# A helical minibinder against a phage gp6-like connector protein

A tryptophan on a helix near the target's C terminus offers a binder a broad aromatic face. From there the site runs across a hydrophobic patch to a stretch rich in charged side chains. The target is a phage gp6-like head-tail connector protein from Pseudomonadota, and the binder is an 81-residue design with two main helices.

Target sequence: MADLVSLAEAKDFLRVDGTDDDGTLTVLIAAANEGVTELADAWDGEGDVPERLRLAALMLVADWFENREAVNVGTSVVPMPHGVRWLTQPYRSLAT

Starting binder: MSKKERRIAKVKELFKKVRKESIENTENALKRLEKRAKKQKKKGTFSKKKYLKKRRKILIFHPLLLREIRKMKKKALKRLL

Folding the sequences together gives this model.
Amino acid sequence: MADLVSLAEAKDFLRVDGTDDDGTLTVLIAAANEGVTELADAWDGEGDVPERLRLAALMLVADWFENREAVNVGTSVVPMPHGVRWLTQPYRSLAT
Amino acid sequence: MSKKERRIAKVKELFKKVRKESIENTENALKRLEKRAKKQKKKGTFSKKKYLKKRRKILIFHPLLLREIRKMKKKALKRLL
């Protein structure tokens, strides 16, 4: 599946210039895509990407980029930023 | 238009779309609740207590979400200064 946001969009959102961080941002974008689509398990992946999911991906990339010690996310250390869960909620399976 | 101005405009447009989408999702959630209530009344299975509880949950969540979106917008714009 294509990434929810492009490298250029992430660079604009983070005010990143030049190409020095392209490798890092590309990895973070892929990780954000996986994280958001996992949370949005009721979204069928068709049509235009919902703007809330695009923002959720940008927030994850920004959080991880600003806190680069968290780049090794894949451990059991938690944290989806609070706002990401709010943004993905309409695309989650309904809890009873 | 400067790069800074272009980036600010992109962030403002993104948040405008997210706010609009959130309002639409809330409106649709309320419409689905009303449609379900109508069906339950025809079947004789309607519970006013359960209906009001679900309705309050939707109405409480919406302004909290909009407040969080506003906070995210402030942070995103400050990053671009």

All structures and binding effects here are computed, not measured. Each candidate is built from the best design so far, the reference, and compared with it. Substitutions are always in the binder, and the partners they touch are in the target.

## The first helix and the tryptophan face

The first candidate combines R7->Y, K10->N, E21->R and N25->Q. Binder R7 forms salt bridges with target D12 and D17, lies against R15 and hydrogen-bonds to the V16 backbone. K10 also pairs with D12, E21 hydrogen-bonds to the backbone of E51 and R52, and N25 touches P90. Predicted affinity turns out far lower, and no reliable bound arrangement emerges. Polar anchors change at both ends of the helix, so I cannot single one out.

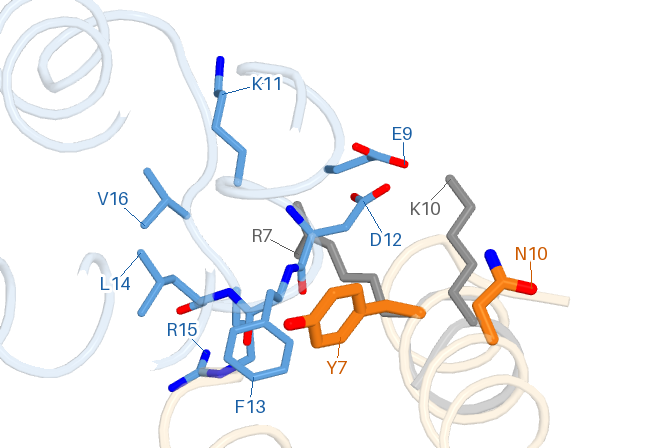
R7->Y and K10->N, overlaid on the earlier design's pose near target D12, R15 and V16, with old side chains gray, new ones orange and target residues blue. In every panel, a dashed line is a polar contact in that particular model; a bond that most other predictions lack is treated as absent in the text.

Next come S22->T, K50->E, L65->G and L81->Q. Binder S22 grazes target R52, L65 rests on W86, and neither K50 nor L81 has a lasting partner. The way I see it, the set is a predicted gain for binding, and it becomes the reference. T22 hydrogen-bonds to R52 and reaches W86, while Q81 makes a backbone hydrogen bond with R15. G65 only brushes W86, E50 stays uninvolved, and binder F61 loses its contact with target Q89. Threonine, offering both a hydroxyl and a methyl, plausibly suits its spot, but the credit belongs to the group.

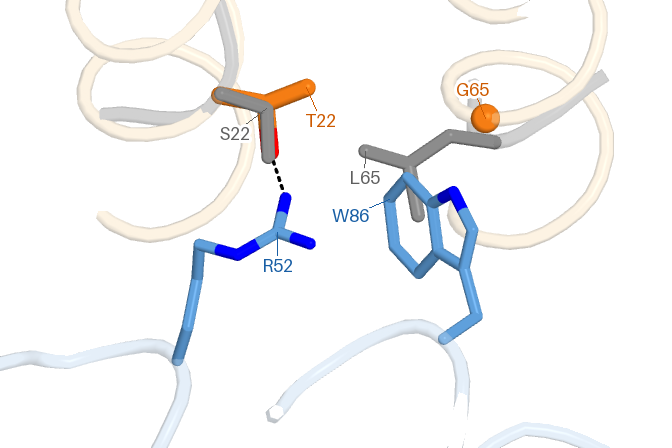
S22->T and L65->G beside target R52 and W86.

F61->N alters a second-helix residue that now has no stable contact. Here is what it does: it leaves predicted affinity about the same, and the reference stays. N61 finds no partner either, so the position probably matters little, although binder M72 slips off target G83.

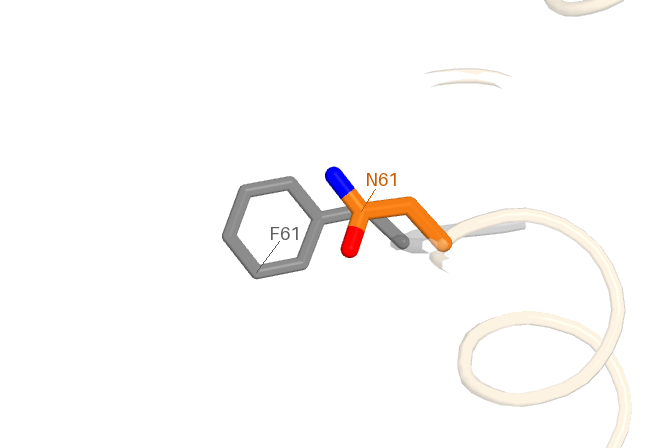
F61->N, with no target residue close enough to draw.

## Charged contacts at E66 and the P50 turn

The following candidate carries R7->Y, L66->M, M72->L and R79->F. Binder R7 holds the D12 and D17 pair, L66 is free of the target, and M72 nestles among M59, G83, W86 and L87. R79 lies along target F13 and L14 and pairs with E66. This variant's predicted affinity decreases sharply, with no trustworthy placement. Aromatic rings cannot replace the arginines' salt bridges, which is a likely cause, though the branched leucine may also fit poorly.

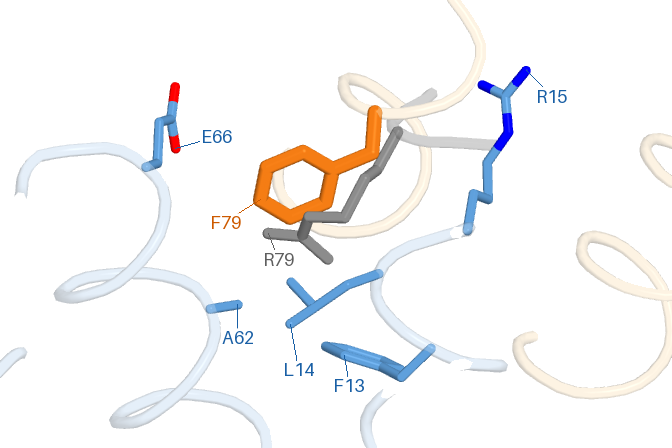
R79->F near target F13, L14, R15 and E66.

E21->R is then tested alone. The binder's glutamate sits against target P50, E51 and R52, hydrogen-bonding to the backbone of the latter two. Of the reference and this variant, the better predicted binder is the reference, by a wide margin. R21 merely touches R52, and new contacts from binder L14 to target E51 and L55 do not compensate. I infer that the carboxylate caps exposed backbone NH groups where a target helix begins, a job that arginine, a hydrogen-bond donor, cannot do.

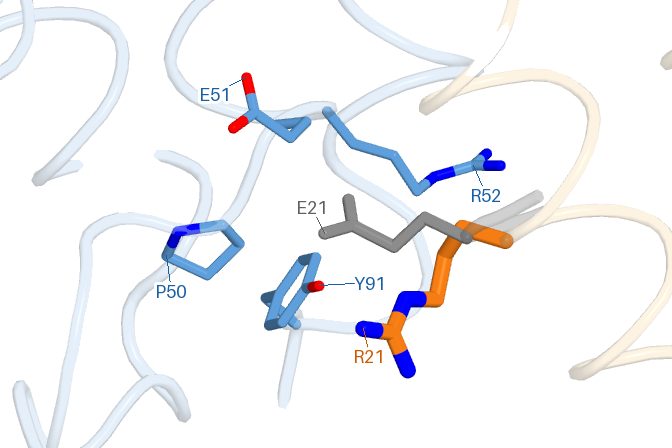
E21->R at target P50, E51, R52 and Y91.

R79->D reverses the charge of the binder residue that pairs with target E66 and covers F13 and L14. It is a predicted loss for binding. D79 makes a backbone hydrogen bond with R15 but puts negative charge near E66. Elsewhere, binder R6 picks up D12 and T22 settles against R52. Repulsion and the lost cover of a long side chain probably outweigh those additions.

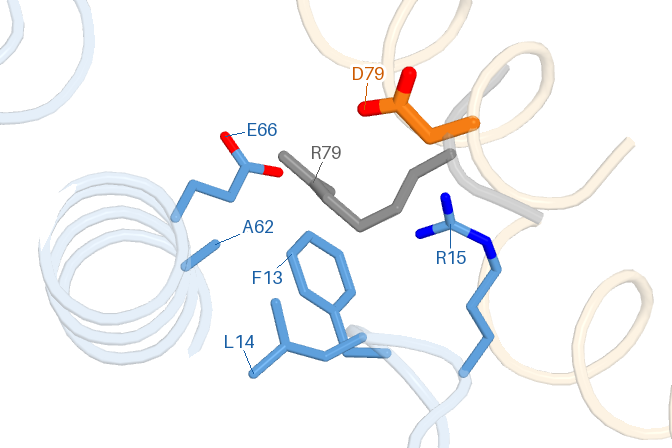
R79->D near target F13, L14, R15 and E66.

## The second helix along W86

E68->M changes a binder glutamate that leans on target W86. Predicted affinity turns out higher, and M68 enters the reference. The partner is still W86, so the difference is presumably chemical: a flexible, nonpolar thioether can lie on the indole without the cost of stripping water from a carboxylate.

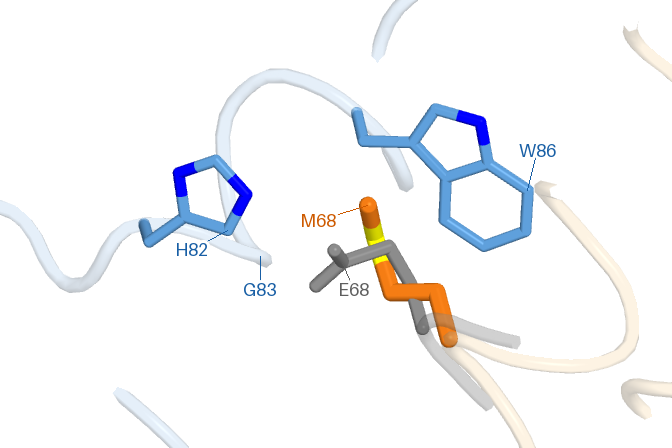
E68->M beside target H82, G83 and W86.

F61->N returns on this background, where the binder's phenylalanine still lacks a steady partner. I read it as a non-event for predicted binding, and it is not kept. The asparagine again makes no lasting contact.

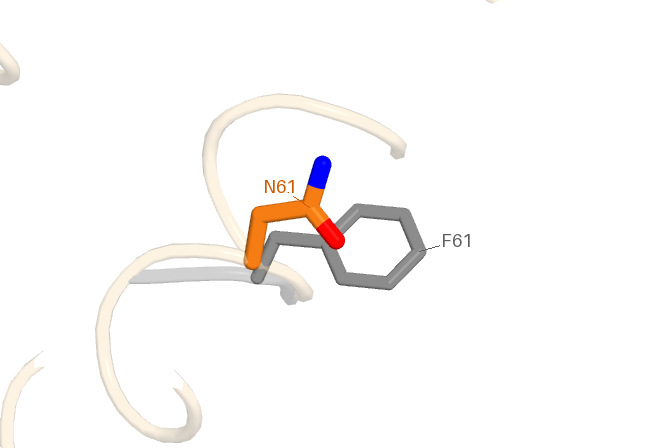
F61->N, with no target residue within drawing range.

Another candidate joins K10->R, G65->W, M68->A and R79->V. Binder K10 pairs with target D12, G65 skims W86, M68 lies on that ring, and R79 spans F13, L14 and E66. Together the substitutions lower predicted affinity greatly, leaving the docking uncertain. Alanine and valine shorten two useful side chains and tryptophan might crowd W86, but these effects cannot be separated.

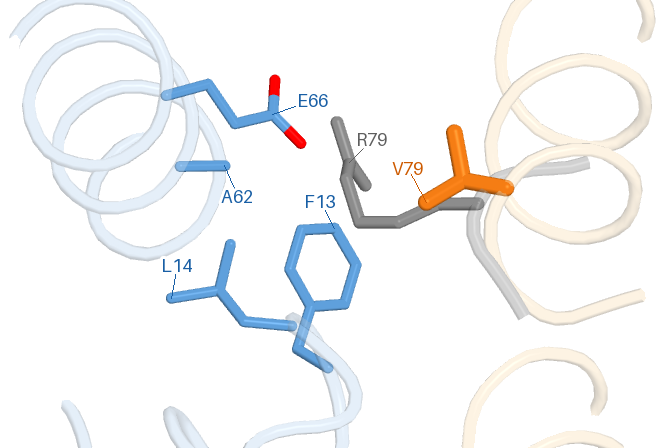
R79->V, overlaid on the earlier design's pose near target F13, L14 and E66.

## The D12 and D17 edge and the L55 patch

R7->Q, K10->R, K17->R and E21->K all fall on the binder's first helix. R7 and K10 engage target D12, R7 also holds D17, K17 touches E51, and E21 caps the backbone after P50. The variant's predicted affinity drops steeply, and no credible complex forms. The lysine-to-arginine swaps preserve charge, so I suspect the neutralized position 7 and the reversed position 21.

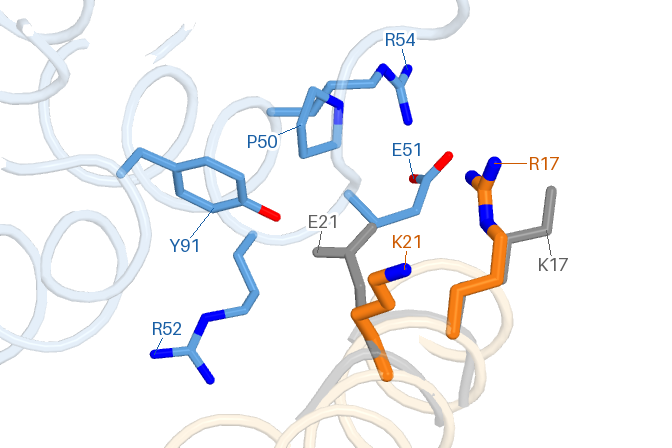
E21->K and K17->R, overlaid on the earlier design's pose near target P50, E51, R52 and R54.

Then come K3->G, R7->I, G65->K and R79->H. Binder K3 pairs with target D17, R7 with D12 and D17, and R79 with E66, while G65 hardly reaches W86. Between this candidate and the reference, the prediction strongly favors the reference. The candidate has no dependable pose, perhaps because so many partners for the target's acids vanish together.

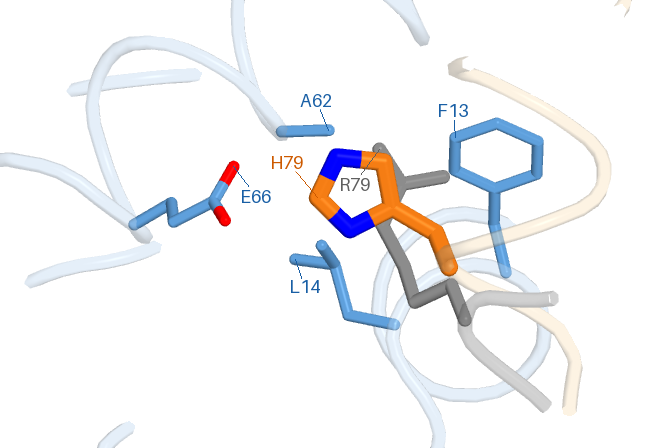
R79->H near target F13, L14, A62 and E66.

The next set is L14->F, K17->R, F61->N and I69->L. Binder L14 only grazes target F13, E51, R54, L55 and L58. K17 touches E51, F61 has no partner, and I69 rests on W86. The set is a predicted gain for binding and is carried forward whole. F14 fits against E51, R54, L55 and L58, and R17 adds a salt bridge to E51, despite the like charge of nearby R54. L69 keeps W86 and N61 stays idle, while binder V11 loses F13 and V18 loses R52. The larger ring probably fills space that leucine left open, though neither it nor the salt bridge is tested alone.

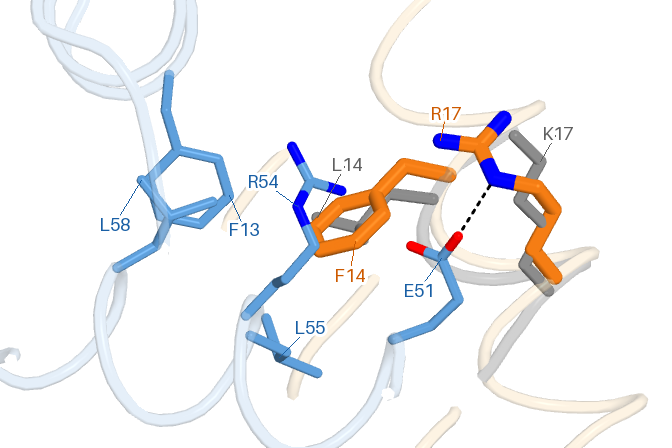
L14->F and K17->R among target F13, E51, R54, L55 and L58.

F14->Y, F15->L, L69->Y and L80->E follow. Binder F14 and F15 both meet target L55, L69 lies on W86, and L80 leans on R15. Predicted affinity turns out much lower, without a convincing binding mode. Hydroxyls on snug hydrophobic surfaces may be costly, as may the smaller residue at 15 or the new charge at 80.

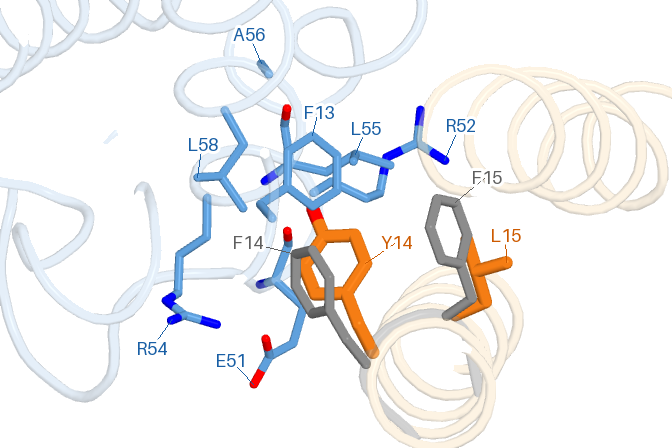
F14->Y and F15->L, overlaid on the earlier design's pose near target F13, R54, L55 and L58.

## The polar rim

This candidate has K10->N, T22->G, M68->Q and R79->K. Binder K10 pairs with target D12, T22 links R52 and W86, M68 covers W86, and R79 engages F13, L14 and E66. To my eye, the result is a large predicted loss for binding. N10 and G22 scarcely reach D12 and R52, Q68 has no steady contact, and binder M72 also leaves W86. K79 keeps the salt bridge but gives up F13 and L14. The damage looks cumulative, with much of the tryptophan's cover gone.

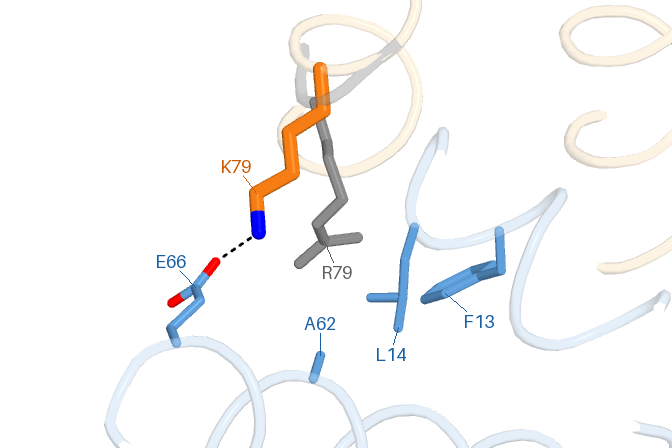
R79->K near target F13, L14, A62 and E66.

K3->R, R6->Y, R7->Y and E21->V come next. Binder K3 pairs with target D17, R6 has no regular partner, and R7 holds D12, D17 and the V16 backbone. E21 now hydrogen-bonds to Y91 as well as the E51 and R52 backbone. These changes cut predicted affinity heavily, and the binder finds no well-defined position. Tyrosine lacks arginine's charge and valine's side chain cannot hydrogen-bond, so both ends of the helix probably come loose.

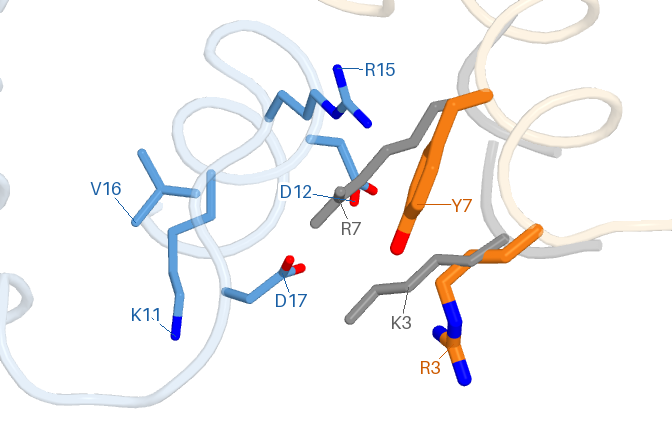
R7->Y and K3->R, overlaid on the earlier design's pose near target D12, R15, V16 and D17.

K10->N also appears with R79->H, L80->Q and Q81->L. Binder K10 and R79 pair with target D12 and E66, L80 touches R15, and Q81 makes a backbone hydrogen bond with it. The variant's predicted affinity decreases. N10 only skims D12. H79 touches target L14 and hydrogen-bonds to its backbone, Q80 bonds to the F13 backbone, L81 retains the R15 bond, and binder F14 gains F13. The new contacts apparently do not repay the lost salt bridges.

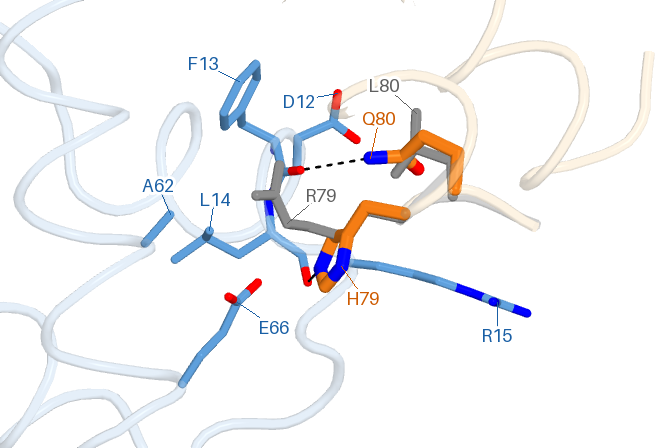
R79->H and L80->Q near target F13, L14, R15 and E66.

## What the target asks of a binder

The best design carries L14->F, K17->R, S22->T, K50->E, F61->N, L65->G, E68->M, I69->L and L81->Q. Its interface is confidently modelled, and it is predicted to bind far better than the start.

Final binder: MSKKERRIAKVKEFFKRVRKETIENTENALKRLEKRAKKQKKKGTFSKKEYLKKRRKILINHPLGLRMLRKMKKKALKRLQ

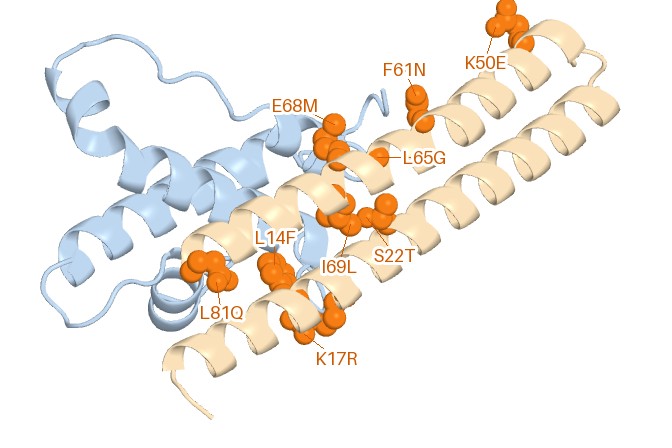
The final complex, with the target pale blue, the binder pale orange and side chains that differ from the start as orange spheres.

The predictions favor a nonpolar center held by matched polar contacts. Target W86 prefers hydrophobic cover from binder M68, L69 and M72, with T22 alongside, and methionine at 68 is the one gain shown in isolation. The L55 patch takes binder F14, F15 and V18, with R17 pairing with neighboring E51, although the evidence there comes from grouped substitutions.

At the rim, single substitutions support glutamate at binder position 21, for the backbone after target P50, and arginine at 79, for E66, F13 and L14. Basic residues at binder positions 3, 7 and 10 match target D12 and D17. Every candidate lacking R7 fares far worse in prediction, though always with other changes present. Position 61 accepts either phenylalanine or asparagine. The predictions argue against reversing the charge at 21 or 79, neutralizing the basic residues facing the target's acids, and uncovering W86.